Antibody substitutions against a BsuPI domain protein

The antibody Fv covers a surface of beta strands and adjoining loops, where several arginines lie among hydrophobic side chains. This surface belongs to an intracellular proteinase inhibitor BsuPI domain-containing protein from unclassified Gemmatimonadota.

Target sequence: MAIRLPVLLLLAAFMTDTACSHRRRPASLSEPPADVTLQVTNHNFLDVTVFVLYDGQRMRMGLATGSSTQSFTIPGRLVAQSHDIMLLGDPIGSSERVRTQLFTVHPGQRIEWTLETDLRQSSVGVY

Starting design: VH: EVQLVESGAEVKKPGSSVKVSCKASGYTFSKYVIHWVRQAPGQGLEWMGGITTNLGKVYYAQKFQGRVTITADESTSTAYMELSSLRSEDTAVYYCARGSVTGGNAFDVWGQGTTVTVSS VL: QSALTQPASVSGSLGQSVTISCTGTSSDIGGDGFVSWYQQHPGKAPNLMIYESNRASGVSNRFSGSKSGNTASLTISGLQAEDEADYYCSSYDDGNIEVFGGGTKLTVL

Backbone model:
């Protein structure tokens, strides 16, 4: 709670306002922050409902079917404004939930979350 | 066999620093979080912070922010906790504990504890 | 920030059951917080007993955990002398910080 950092990340990649006047970008809108790909490889047999937790709120991403790989899209604006997130998994038919620690993600990155049969052995990476 | 082995007991003067090590073995170090928990004599457990070795993120309890530094060396499977500006109330047993990246606060393996005594 | 409240002590007779409570808030136990229970004998490191509603490996089925609303409970049935110990709950508060309850000393009469 006291550690929630409302970080507004202004991606410099959207704007180049250097003194090089003839090579400046037009005054038109900058490109929006790139979305983040969340790839969930579910080695568990149970279907797992996937959520992203940010700023004390949660966003439901969808269902990662048992023994499959499913991709989800996290809006780039979400991670540009709130750069620290957690993932939460809620297996259908089990009370044993799984979550990550808080970790940093920037627009355009890819998250790989591998859910194991023993959920405590699951792993997360950011690329 | 999964083990966490901590460095030996320390006796320190007020105002100094202490660095406790926690050597992990028997598991894939990068798949787990290492947490630091202390216990003053006759008192309860107090979480100090934790490190996700593969994500490069360190989390500190607000009480210790600014005084504690937690690091890890994946090549040696060792985590470190350094507490600075020691005071007598920092006298405690300091534990490292393993938590699943996905299990949050399920600290399933604990070090043996490192006694740090701060005396003038 | 949230804190976890446990009774300072509880007691029970051999063979009976006791329940140790752990009360938090909607930001931790009542929300997305995972709850764990630890047993600590004097001079020893804590030992994980329960995480969420699951027993840790090797833990007797006399130990069970549950939660309802903002309160988690550890129930120990068939009390034995070796159950006399300190018990701690833990959860995270408000998305980021792991916290412990103050601990409960269990005395077996």
């Amino acid at each position: 709670m006291a550690i929630r950092l409302p970080v507004l990340l202004l991606l410099a990649a959207f704007m180049t306002d250097t003194a090089c006047s003839h090579r400046r970008r037009p005054a038109s809108l900058s490109e929006p922050p790139a979305d983040v790909t969340l790839q969930v490889t579910n080695h568990n047999f149970l279907d797992v409902t996937v959520f992203v937790l940010y700023d004390g709120q949660r966003m439901r991403m969808g269902l990662a079917t048992g023994s499959s790989t499913q991709s989800f899209t996290i809006p780039g604006r979400l991670v540009a404004q709130s750069h620290d997130i957690m993932l939460l998994g809620d297996p259908i038919g089990s009370s044993e939930r799984v979550r990550t620690q808080l970790f940093t993600v920037h627009p355009g990155q890819r998250i790989e979350w591998t859910l194991e049969t023993d959920l405590r052995q699951s792993s997360v990476g950011v690329y | 066999e999964v083990q966490l082995v901590e460095s030996g007991a320390e006796v320190k003067k007020p105002g100094s620093s202490v660095k406790v090590s926690c050597k992990a073995s028997g598991y894939t170090f990068s798949k787990y979080v290492i947490h630091w928990v202390r216990q003053a004599p006759g008192q309860g457990l107090e979480w100090m912070g934790g490190i996700t070795t593969n994500l490069g993120k360190v989390y500190y309890a607000q009480k210790f922010q600014g005084r504690v530094t937690i690091t890890a060396d994946e090549s040696t499977s060792t985590a470190y906790m350094e507490l600075s500006s020691l005071r007598s109330e920092d006298t405690a047993v300091y534990y490292c504990a393993r938590g699943s990246v996905t299990g949050g606060n399920a600290f399933d393996v604990w070090g043996q504890g490192t006694t740090v005594t701060v005396s003038s | 920030q949230s804190a976890l409240t446990q009774p300072a002590s509880v007691s029970g007779s051999l063979g009976q059951s006791v329940t140790i409570s752990c009360t938090g808030t909607s930001s931790d136990i009542g929300g997305d917080g995972f709850v764990s229970w630890y047993q600590q004998h004097p001079g020893k490191a804590p030992n994980l007993m329960i995480y969420e509603s699951n027993r840790a490996s090797g833990v007797s089925n006399r130990f069970s955990g549950s939660k309802s609303g903002n309160t988690a409970s550890l129930t120990i049935s068939g009390l034995q002398a070796e159950d006399e110990a300190d018990y701690y709950c833990s959860s995270y508060d408000d998305g980021n910080i792991e916290v412990f309850g103050g601990g409960t000393k269990l005395t077996v009469l």

Every structure and outcome here is a prediction from a computed interface, not a measurement. Numbering runs sequentially along each chain. Antibody residues are marked heavy or light, and unmarked residues are the target's. Each trial is built on and compared with the reference, the best design so far, and its substitutions carry forward only if it ranks better.

What happens with S to Y at heavy position 100 and T to I at heavy position 102? In CDR-H3, the serine lies against target R120 and hydrogen-bonds to its backbone, while the threonine rests on S122. Predicted affinity falls sharply. The variant cannot be placed reliably, so its contacts are unknown. Added bulk or lost polar contacts could be responsible, and this trial cannot separate the substitutions.

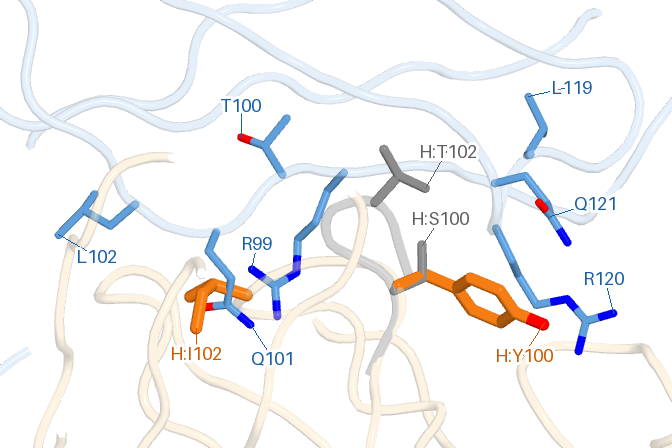
Heavy S to Y at 100 and T to I at 102, overlaid on the earlier pose near R120 and Q121, with old side chains gray, new ones orange and target residues blue. Only one of the repeated predictions is pictured each time, with dashes for its possible hydrogen bonds; a bond that most other predictions lack is treated as absent in the text.

Does I to M at light position 97 matter? This CDR-L3 isoleucine has no lasting contact with the target. The variant ranks about the same. Methionine makes none either, which probably explains why the two hydrophobic side chains are interchangeable.

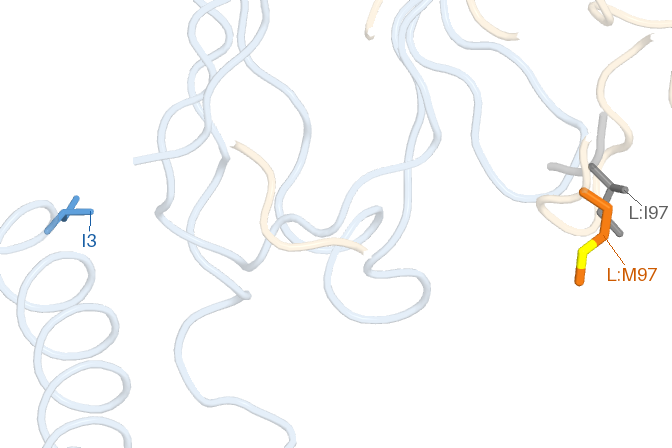
I to M at light position 97, with target I3.

How does S to R at heavy position 100 fare? It replaces the CDR-H3 serine that bonds to the backbone of R120. The design ranks worse, and its placement on the target is uncertain. A long, positive side chain may be hard to fit beside R120 in this version of the loop, but there are no dependable contacts to confirm that.

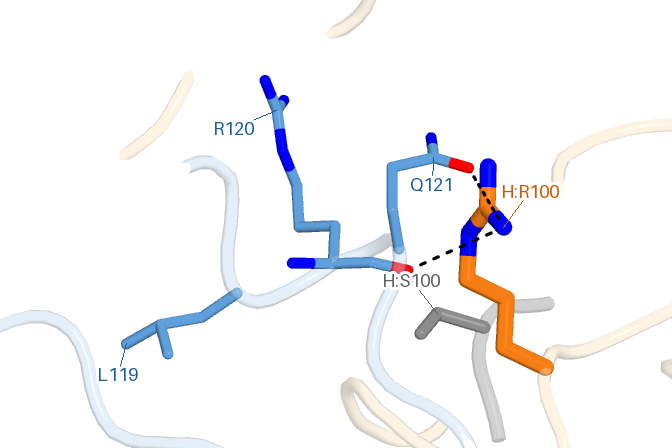
S to R at heavy position 100, near target L119, R120 and Q121.

What comes of G to D at heavy position 56, a CDR-H2 glycine without any consistent target contact? Predicted affinity rises greatly, and this variant becomes the reference. The aspartate has no steady partner either, and heavy T52 stops resting against Q101, so the contacts do not explain the gain. Replacing a flexible glycine may help settle the loop.

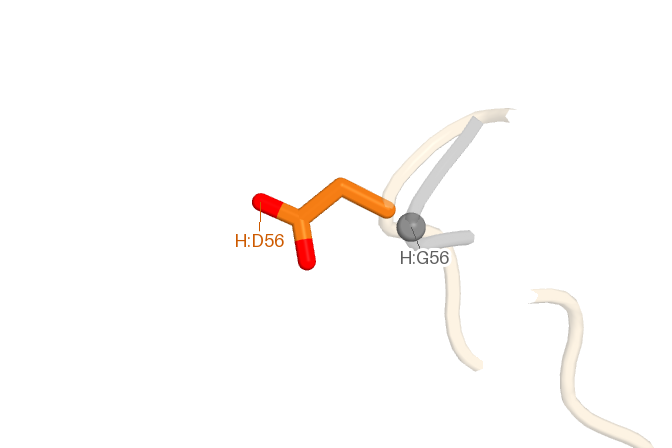
G to D at heavy position 56, with no target residue close enough to draw.

What follows from V to Y at heavy position 101 with G to D at heavy position 104? In CDR-H3, the valine pairs its backbone with that of Q101, and the glycine grazes R99 and Q101. The variant ranks far worse. Yet the tyrosine keeps the pairing, meets V124 and bonds to its backbone, while the new aspartate and heavy D108 form salt bridges with R120. Loop strain or the cost of burying charge may outweigh these additions, though neither substitution can be singled out.

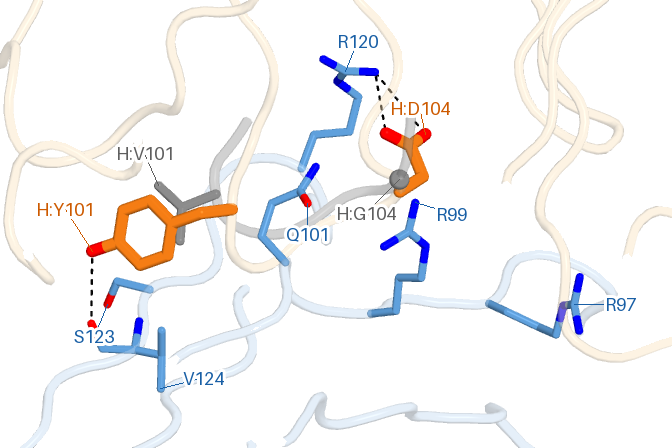
Heavy V to Y at 101 and G to D at 104, near target Q101, R120 and V124.

How about E to Y at light position 98? In the current reference, this CDR-L3 glutamate only brushes R99 and Q101. Predicted affinity falls, although the tyrosine lies against Q101 and hydrogen-bonds to it. The glutamate forms a salt bridge with R99 in the starting model, so negative charge here may be worth more than the ring's contacts.

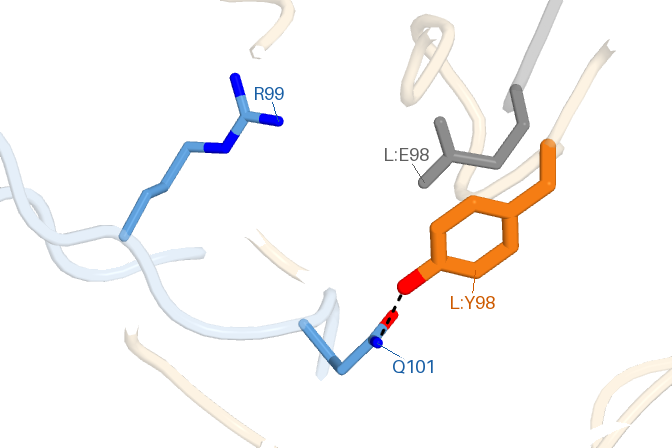
E to Y at light position 98, beside target R99 and Q101.

What do G to T at heavy position 99 and G to N at heavy position 104 do together? The first CDR-H3 glycine has no regular target contact, and the second lightly touches R99 and Q101. The design ranks better, and both substitutions join heavy D56 in the reference. The threonine only skims Q101, and the asparagine R120. However, heavy T102 gives up a hydrogen bond to the S122 backbone for bonds to W113 and the R99 backbone. Heavy K31 gains a bond to the Q121 backbone, while heavy S100 loses its bond to R120. The pair probably acts by reshaping the loop, with each one's share unknown.

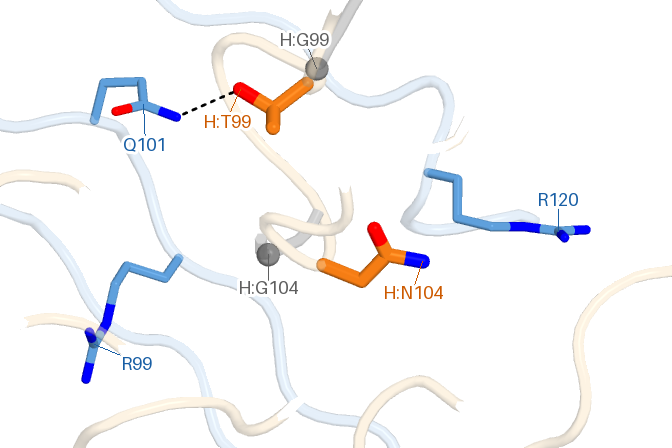
Heavy G to T at 99 and G to N at 104, near target R99, Q101 and R120.

What is the effect of F to R at light position 34? This CDR-L1 ring nestles against L88, R97, V98 and R99. Predicted affinity falls steeply, and no trustworthy pose emerges. A plausible reason is that the substitution removes aromatic packing and puts positive charge among the target's arginines.

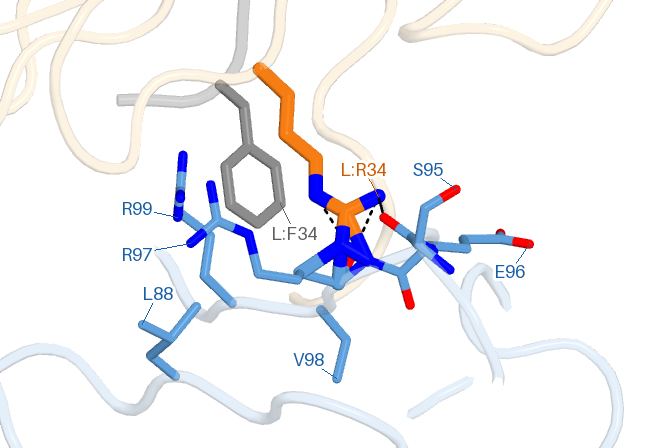
F to R at light position 34, with target L88, R97, V98 and R99.

Where does V to P at heavy position 101 leave the design? The valine's contact is its backbone hydrogen bond with Q101. The variant ranks far worse. Proline keeps that bond and touches V124, but neighboring heavy T102 trades its bonds to R99 and W113 for the backbones of S122 and S123. The rigid ring may push CDR-H3 into a less favorable shape.

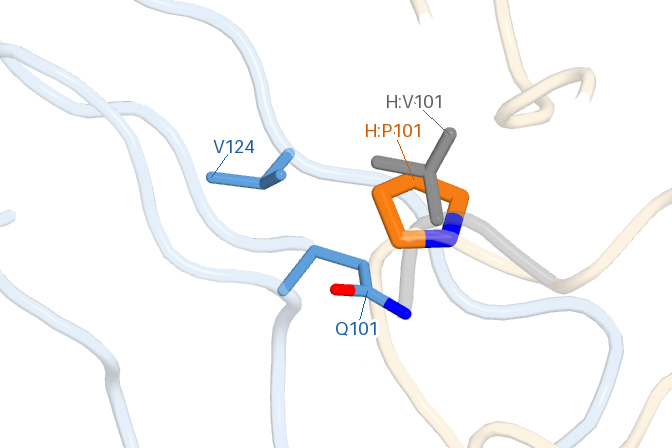
V to P at heavy position 101, with target Q101 and V124.

Does D to W at light position 32 make a difference? The CDR-L1 aspartate forms a salt bridge with R58 and sits against L53 and L88. Predicted affinity is essentially unchanged. Tryptophan loses the salt bridge but spreads across F51, L53, R58 and L88, so broader packing may offset the missing charge pair.

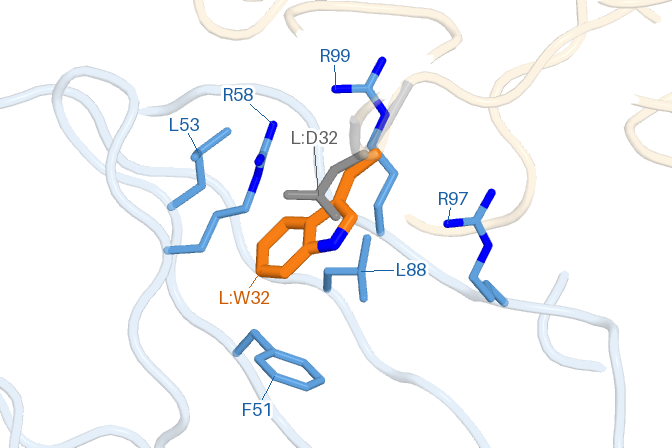
D to W at light position 32, with target F51, L53, R58 and L88.

What about L to I at heavy position 55, where the CDR-H2 leucine rests on F103 and V124? The design ranks worse. Isoleucine loses that packing and makes only glancing contact with Q101. It is similarly hydrophobic but branches nearer the backbone, which probably keeps it from fitting the same patch.

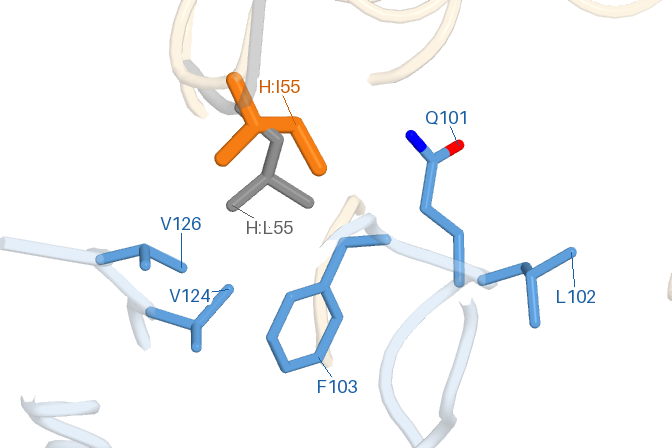
L to I at heavy position 55, near target Q101, F103 and V124.

How do G to Q at heavy position 103 and N to H at heavy position 105 compare with the reference? The CDR-H3 glycine pairs backbone to backbone with R99, and the asparagine brushes R99 and Q101. Predicted affinity falls a long way. Glutamine retains the pairing and reaches R120, while histidine scarcely meets R99. Heavy T102 loses its side-chain bonds to R99 and W113, suggesting that one or both larger residues disturb the loop.

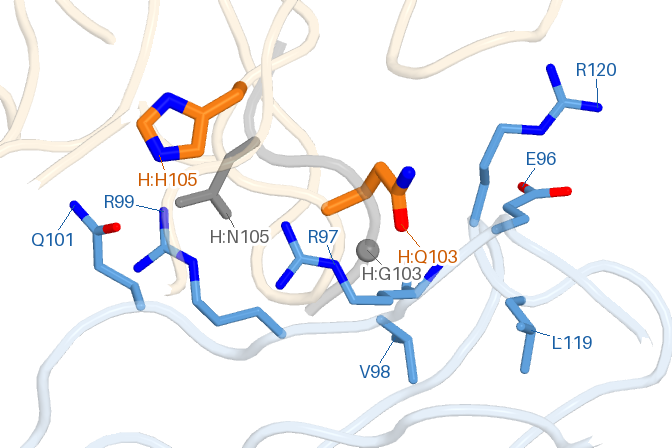
Heavy G to Q at 103 and N to H at 105, near target R99, Q101 and R120.

What does V to N at heavy position 33 do? This CDR-H1 valine leans on Q101. The variant ranks far worse. Asparagine hardly touches Q101, and although heavy T52 picks up contact there, heavy T102 comes away from V124. The valine may provide a nonpolar support for the neighboring loops that an amide cannot.

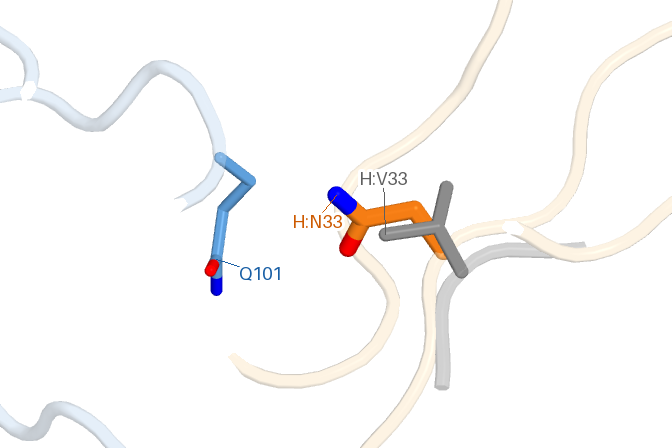
V to N at heavy position 33, beside target Q101.

How does the design respond to K to L at heavy position 57? The CDR-H2 lysine forms a salt bridge with D84 and a hydrogen bond with T104. It ranks about level with the reference. Leucine gives up both and settles against F103, so hydrophobic contact seems to compensate. The lysine stays.

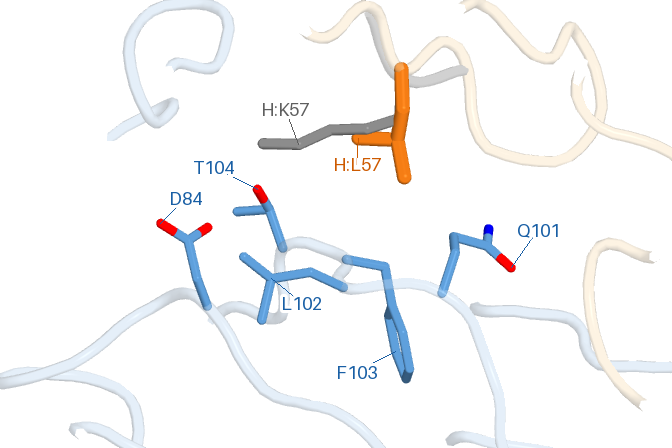
K to L at heavy position 57, near target D84, F103 and T104.

What happens with T to I at heavy position 102 alone? The threonine now sits among T100, W113, S122, S123 and V124, hydrogen-bonding to W113 and the R99 backbone. Predicted affinity falls sharply. Isoleucine keeps the packing and adds V98, but has no hydroxyl to make those bonds. It likely covers polar target groups without satisfying them.

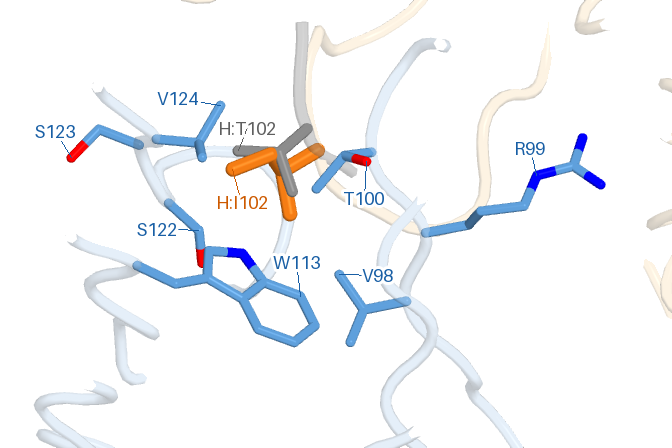
T to I at heavy position 102, among target R99, T100, W113 and V124.

Does anything follow from D to A at light position 93, a CDR-L3 aspartate with no persistent target contact? Predicted affinity holds about steady. Alanine also stays out of the interface, so this charge appears to contribute little.

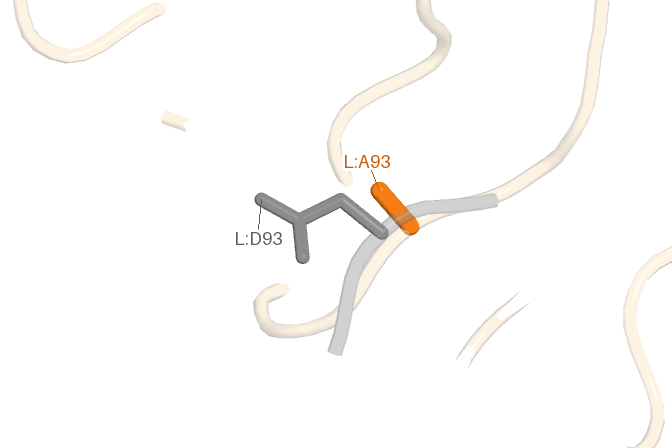
D to A at light position 93, with no target residue near enough to show.

How does S to R at heavy position 100 fare in the present reference, where the serine only grazes Q101 and R120? The design ranks better and becomes the reference. Arginine lies along Q121 and hydrogen-bonds to the backbones of R120, Q121 and S122, as suits a side chain rich in donors. Light Y51 and heavy N104 also engage R120, while heavy K31 loses its bond to Q121. The same substitution ranks worse without heavy D56, T99 and N104, so that background probably positions the loop to accommodate it.

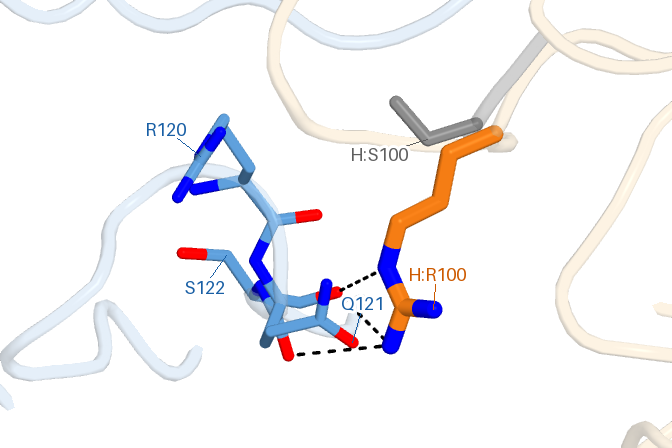
S to R at heavy position 100, with target R120, Q121 and S122.

The best design overall carries G to D at position 56, G to T at position 99, S to R at position 100 and G to N at position 104, all in the heavy chain. It ranks far better than the start, and its interface is modelled with confidence.

Final design: VH: EVQLVESGAEVKKPGSSVKVSCKASGYTFSKYVIHWVRQAPGQGLEWMGGITTNLDKVYYAQKFQGRVTITADESTSTAYMELSSLRSEDTAVYYCARTRVTGNNAFDVWGQGTTVTVSS VL: QSALTQPASVSGSLGQSVTISCTGTSSDIGGDGFVSWYQQHPGKAPNLMIYESNRASGVSNRFSGSKSGNTASLTISGLQAEDEADYYCSSYDDGNIEVFGGGTKLTVL

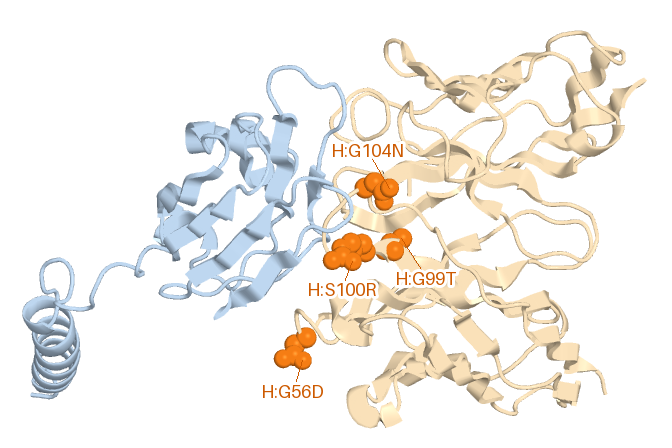
The final complex, with the target pale blue, the antibody pale orange and side chains that differ from the start as orange spheres.

The predictions favor a CDR-H3 that bonds to the target's backbone. Heavy V101 and G103 pair with Q101 and R99, heavy T102 supplies a small hydroxyl-bearing side chain beside W113, and heavy R100 reaches R120 through S122 when heavy D56, T99 and N104 are present. Aspartate at heavy position 56 is strongly favored despite lacking a direct partner. Around this core, the preferred residues are a compact nonpolar valine at heavy 33, leucine at heavy 55, an aromatic ring at light 34 and an acid at light 98, near R99.

Light 32 and heavy 57 tolerate trading a salt bridge for packing, and light 93 and 97 are indifferent to the substitutions tried. The predictions disfavor tyrosine or proline designs at heavy 101, though only proline is tested alone, along with losing the hydroxyl at heavy 102, enlarging heavy 103 and 105 together, and placing arginine at light 34. Extra contacts alone do not ensure higher predicted affinity, and the fit of CDR-H3 appears to matter more.